Designing a minibinder against a FAS1 domain-containing protein

An arginine sat at the heart of this site, offering a charged tip for salt bridges and a long stem for nonpolar contact. It belonged to our target, a FAS1 domain-containing protein from unclassified Elusimicrobiota, and it faced a helical minibinder of 67 residues. Every structure and outcome here was computed, and none was measured.

The target: MQKSDYSLFAMAVRQGGLETVTGGTGPVTIFAPDNEAFEKLDSADRKRLFASKRWLARVVSYHMVAGYLSIGKIMELRRLETLEGGKLDVYPCDGISVNKAMVIEADIECRNGLVHGIDSVLFP

The starting binder: SEQARRLERLFERAKEFAREHGLTDLVDANGEPIDKATFQELYDKREYDMALLYLYDLKDALRKAAQ

Co-folded model of the target and the binder:
Amino acid sequence: MQKSDYSLFAMAVRQGGLETVTGGTGPVTIFAPDNEAFEKLDSADRKRLFASKRWLARVVSYHMVAGYLSIGKIMELRRLETLEGGKLDVYPCDGISVNKAMVIEADIECRNGLVHGIDSVLFP
Amino acid sequence: SEQARRLERLFERAKEFAREHGLTDLVDANGEPIDKATFQELYDKREYDMALLYLYDLKDALRKAAQ
């Protein structure tokens, strides 16, 4: 996978103040939208997302789940509680989706957890 | 770099789309022609992620104008 494919989400993590989660010691699993996922957002929603640090932090944390969760484990659990507090529903139809977002790249290993690439931005 | 070349290709595609749909008189949020203004400033400052967001917004504006 290429780091530039997820550069907008990485920027969102920094601007939302969530680097401490990604740089911490506990395992975390992150559903990372690729840059095309941001392109698909309605322009108003994209602008609104980056205009408010509080909303950005909330949305970014909705993409994060505590623990080291492989794609197989996620399929087994079916429902995940995010760091934001809201829930993600996992569906096995036509591939694997988390809410309405399709998983496009699974089980990307990182220093302190896993990343699953997704094709759209998740909103609580 | 690869990211820089990718941004230039996206900007050229936006300009081509504008030409194909008769939208070459559009201006960006700064009141400048779409082929010069804000993209070049962000690109020259190496603000590539912000430039990408700008291009996504520009592309959406062009597509709405073409409808």

That arginine was target R46, and binder D57 and D60, on helix 3, formed salt bridges with it. Along the same helix, M50, L52, L53 and Y56 covered a patch that included target L8, M11, F38 and F50. Each candidate was made by substituting residues in the best design so far.

1. Where D49R/D57N was made, the binder's predicted affinity slipped. Binder D49 had hydrogen-bonded to target S7, while binder D57 had paired with target R46. The candidate could not be placed reliably, so its new contacts were unknown, but reversing one charge and erasing another plausibly disrupted both spots.

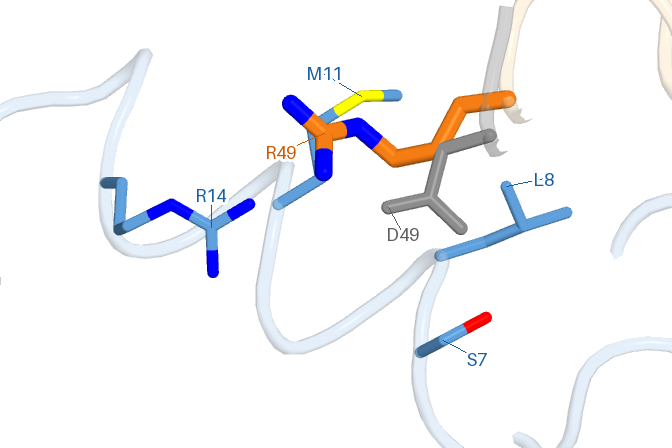
D49R is overlaid on the earlier pose, with the old side chain gray, the new one orange, and target S7, L8, M11 and R14 blue. These views use one predicted model apiece and draw its polar contacts as dashes; the text goes by what most predictions agree on, which may be fewer bonds.

2. The D49R/D57E variant looked, in prediction, like a worse binder than the best design so far. Glutamate kept the negative charge that had faced target R46, yet no dependable arrangement emerged. Suspicion fell on the shared D49R, though it was never tried alone.

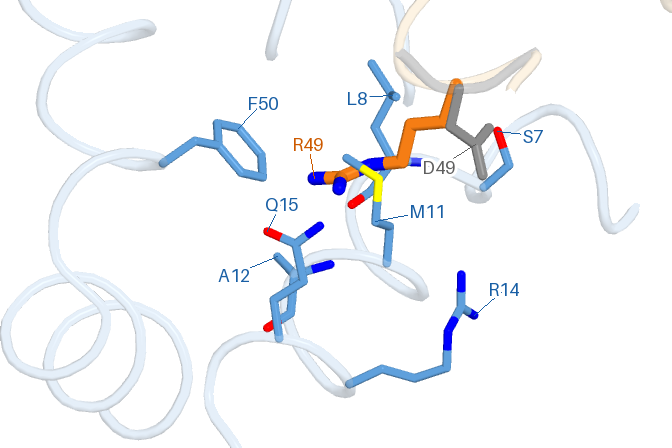
D49R is superimposed on the earlier pose near target S7, M11, R14 and Q15.

3. For predicted binding, L52Y/D60F was harmful. Binder L52 had rested against target L8 and N35, and binder D60 had paired with target R46. The new placement was uncertain, but phenylalanine could not supply that salt bridge, and tyrosine may have been too bulky for the leucine's space.

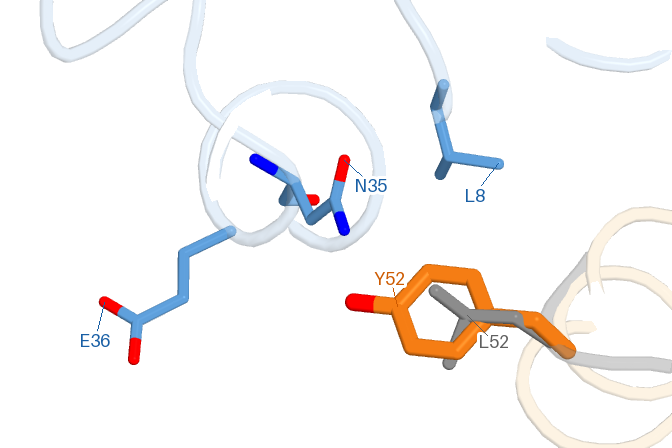
L52Y is set on the earlier pose beside target L8, N35 and E36.

4. With L53F/Y56L, modelled affinity fell. Binder L53 had nestled among target L8, R46 and F50, and binder Y56 had lain against target F38, E39 and R46. No trustworthy new contacts were available, but moving the aromatic ring a turn along the helix may have crowded one spot and underfilled the other.

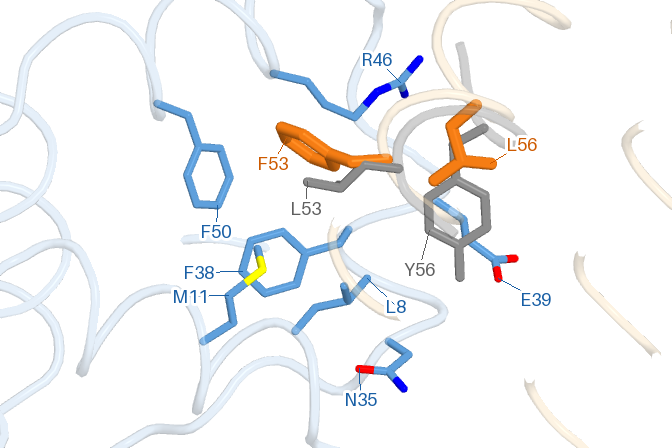
Y56L and L53F appear with target L8, F38, R46 and F50.

5. Y56L/D57P was predicted to make a poorer binder. It removed both the ring beside target F38 and an acid paired with target R46, and the binding geometry was left unresolved. Proline, which lacks a backbone amide hydrogen, may also have distorted helix 3.

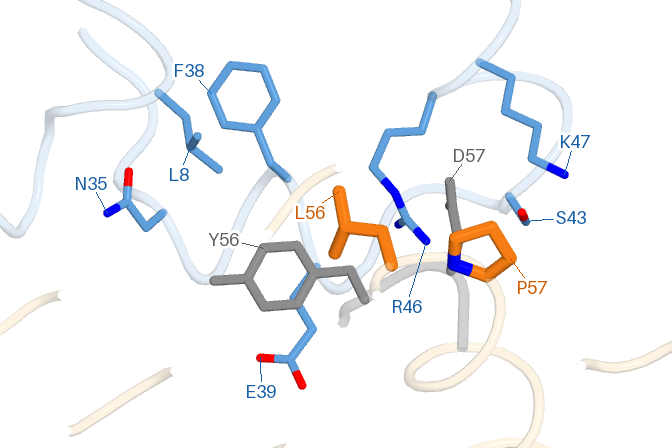
Y56L and D57P are overlaid on the earlier pose near target F38, S43, R46 and K47.

6. L52W/L53H/K59F hurt computed binding. Both binder leucines had touched target L8, and binder K59 had formed a salt bridge with target E39. With no convincing complex to inspect, tryptophan's bulk, histidine's polarity and the missing charge all remained possible causes.

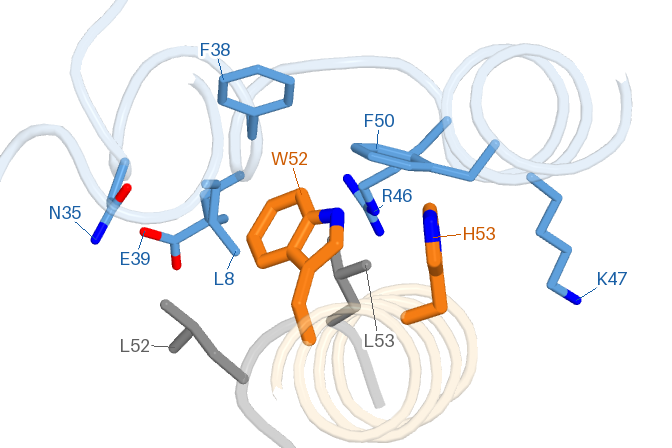
L52W and L53H are placed on the earlier pose by target L8, N35, R46 and F50.

7. Where R6E/Y56E was made, expected affinity dropped. Binder R6, on helix 1, had paired with target D5, and binder Y56 had leaned on target F38 and E39. The candidate's position was unclear, but the old arrangement would have put each new glutamate near a target acid, inviting repulsion.

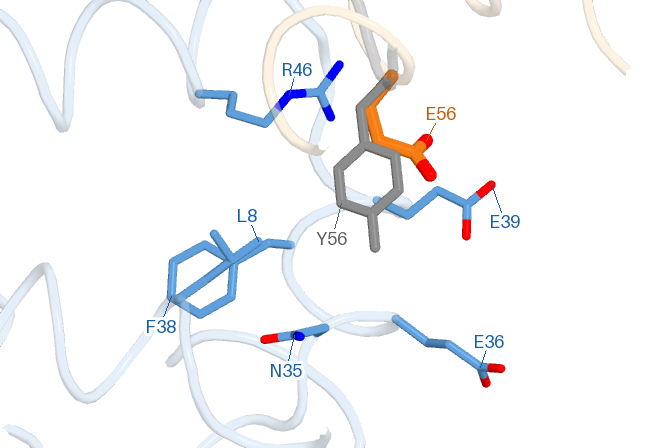
Y56E is superimposed on the earlier pose among target E36, F38, E39 and R46.

8. The L53F/Y56R variant was modelled as a weaker binder than the best design so far. Binder L53 and Y56 had covered target F50 and F38, respectively, and their replacements could not be located with confidence. Arginine probably suited that surface poorly, especially beside the like charge of target R46.

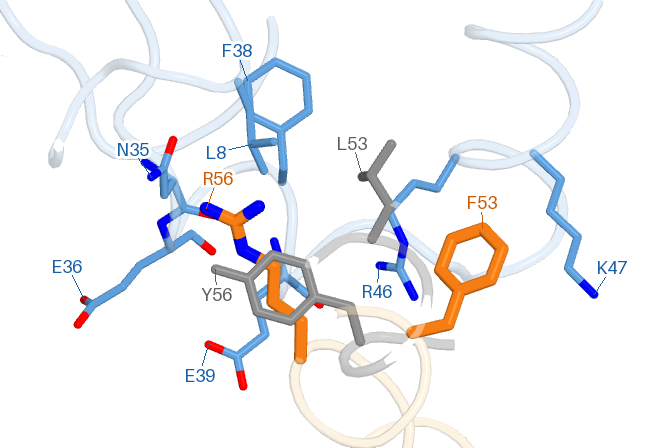
L53F and Y56R are set on the earlier pose near target L8, F38 and R46.

9. For predicted binding, L53F/D57E/D60K was detrimental. Binder L53, D57 and D60 had all touched target R46, and no reliable picture replaced those contacts. Lysine may have turned attraction into repulsion, although L53F had also featured in other losing candidates.

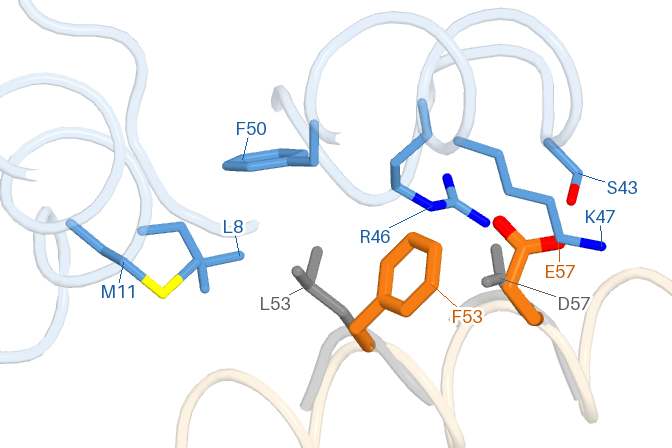
L53F and D57E are overlaid on the earlier pose by target S43, R46, K47 and F50.

10. With D49H/L52Y/K59N, computed affinity declined. The original side chains had supplied a hydrogen bond to target S7, contact with target L8 and a salt bridge to target E39. The new fit was undetermined, perhaps because both ends of the binding stretch were disturbed together. The starting binder remained the best design so far.

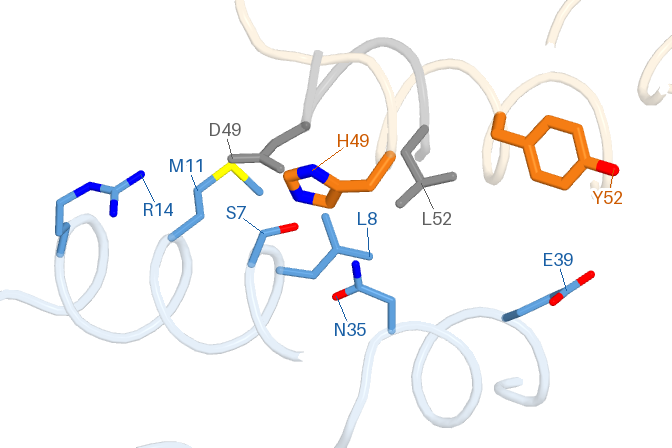
L52Y and D49H are placed on the earlier pose near target S7, L8, M11 and N35.

11. The R5A/Y43F/Y56F variant looked, in prediction, like a far better binder, and all three substitutions were carried forward. Without its hydroxyl, binder residue 56 lost a hydrogen bond to the backbone of target N35 but gained contact with target L8. It still lay against target F38, E39 and R46, and its backbone still hydrogen-bonded to that arginine. A purely nonpolar ring may have suited the patch better. Binder positions 5 and 43, on helices 1 and 2, had no lasting target contact before or after, but their contribution could not be separated out.

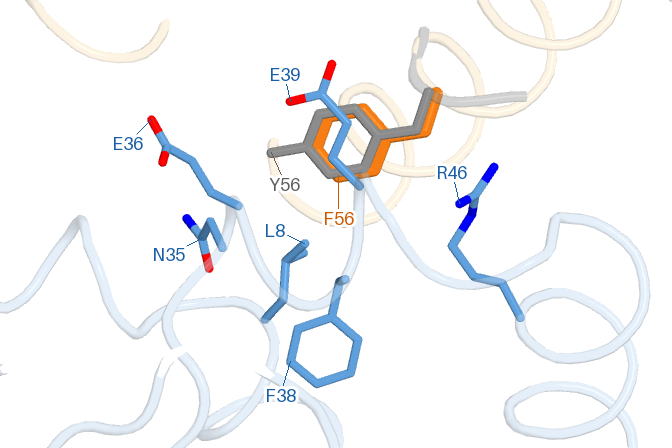
Y56F appears among target L8, N35, F38, E39 and R46.

12. For modelled binding, M50E/F56L/K59F was very harmful. Binder M50 had touched target M11, binder F56 had covered target L8 and F38, and binder K59 had paired with target E39. No clear complex emerged. A charge facing methionine, a lost ring and a lost salt bridge could each have contributed.

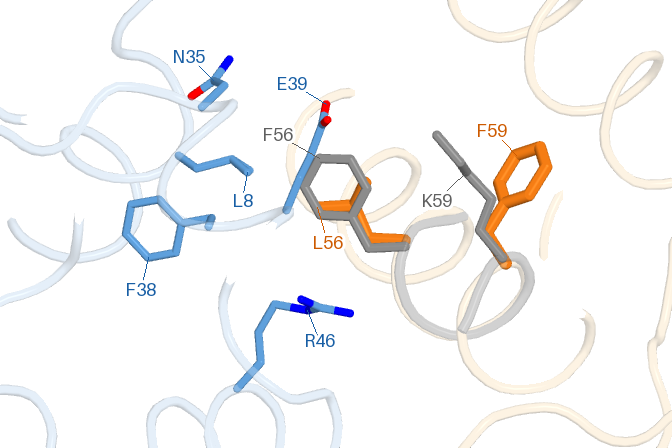
F56L and K59F are shown with target L8, F38, E39 and R46.

13. Where E16A/K36F was made, predicted affinity climbed, and both substitutions were kept. Binder position 16 lay on helix 1 and position 36 on helix 2, and neither engaged the target consistently in either form. The contacts did not explain this gain.

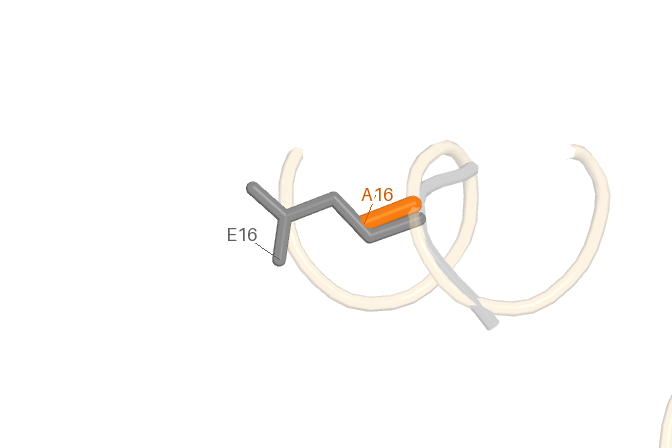
E16A is shown with no target residue near enough to draw.

14. The L10D/L62A variant was computed to be a better binder than the best design so far, and took its place. These leucines, on binder helices 1 and 3, had made no persistent target contact, nor did their replacements. The helices may have settled differently, but the contacts offered no explanation.

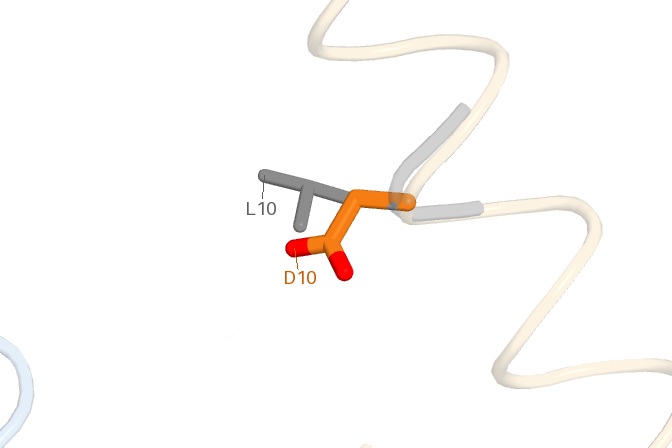
L10D appears without any target residue in drawing range.

15. L53E/F56E/K64E was severely damaging to predicted binding. Binder L53 and F56 had together covered target L8, M11, F38 and F50, while binder K64, further along helix 3, had no regular partner. The candidate found no dependable placement, plausibly because burying carboxylates against a nonpolar surface is costly.

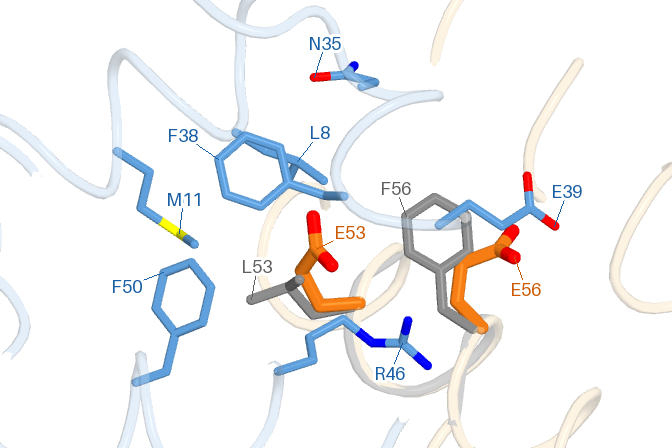
L53E and F56E are overlaid on the earlier pose by target L8, M11, F38, R46 and F50.

16. With E2D/D28N/D49K, expected affinity fell sharply, and the binder sat differently on the target. Binder loop residue 28 lost its salt bridge to target K47. Binder residue 49 left target S7, L8 and M11 to pair with target D94. On helix 1, binder residue 2, which had grazed target Q2, now approached the like charge of target E36. Losing the acids at binder 28 and 49 may have unseated the original arrangement.

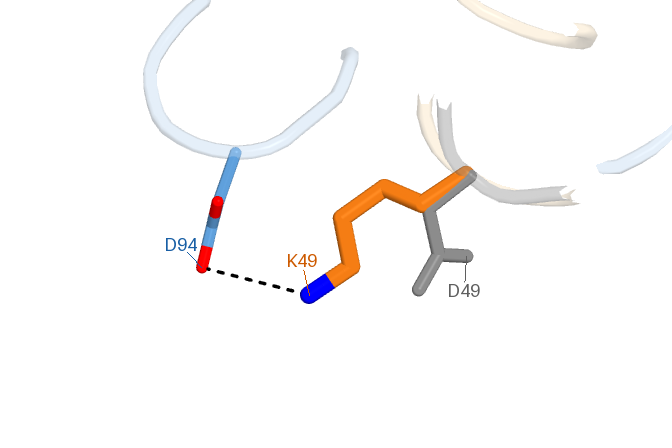
D49K is shown beside target D94, with the old binder superimposed on the new pose.

17. The E2G/Q3H variant looked like neither a better nor a worse binder in prediction, and was not kept. On helix 1, binder residue 2 lost its glancing contact with target Q2, while binder residue 3 went from brushing target S7 to resting against target S4. Elsewhere, binder D49 gained a salt bridge with target R14, and binder F56 lost its backbone hydrogen bond to target R46. These shifts may have cancelled out.

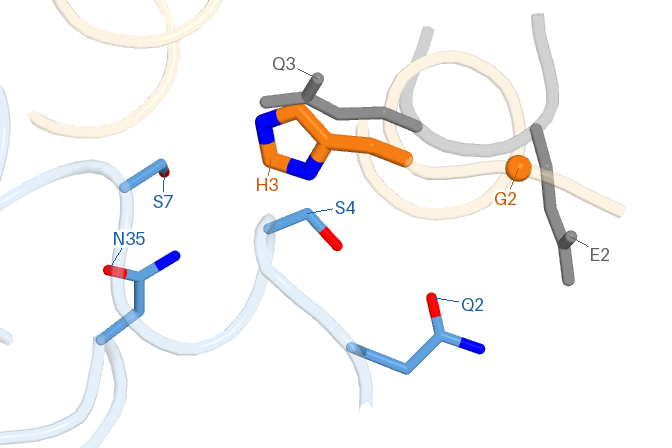
Q3H and E2G appear with target Q2, S4, S7 and N35.

The best design overall was therefore candidate 14, carrying R5A/L10D/E16A/K36F/Y43F/Y56F/L62A. It was predicted to bind far better than the start, with a confidently modelled interface.

Its sequence: SEQAARLERDFERAKAFAREHGLTDLVDANGEPIDFATFQELFDKREYDMALLYLFDLKDAARKAAQ

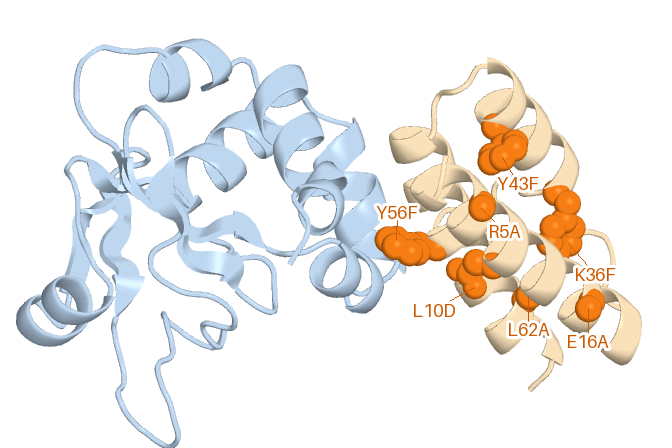
The whole final complex shows the target in pale blue and the binder in pale orange, with side chains that differ from the start as orange spheres.

So what did this target want? The predictions favored a nonpolar centre on binder helix 3: methionine at 50, leucines at 52 and 53, and phenylalanine at 56, together covering target L8, M11, F38 and F50. Around it they favored polar partners, with binder D49 meeting target S7, binder D57 and D60 meeting target R46, and binder K59 meeting target E39. Binder D28 and D57 both paired with target K47, while binder loop residues A29 and N30 lay along target S43, A44 and K47.

The predictions disfavored candidates that put charge into the nonpolar centre, rings at binder 52 or 53, or leucine at binder 56, as well as those that replaced binder D49, D57, K59 or D60. Because substitutions always came in groups, these were patterns rather than verdicts on single residues. Every favored step preserved those side chains and an aromatic ring at binder 56, and every one included changes away from the interface.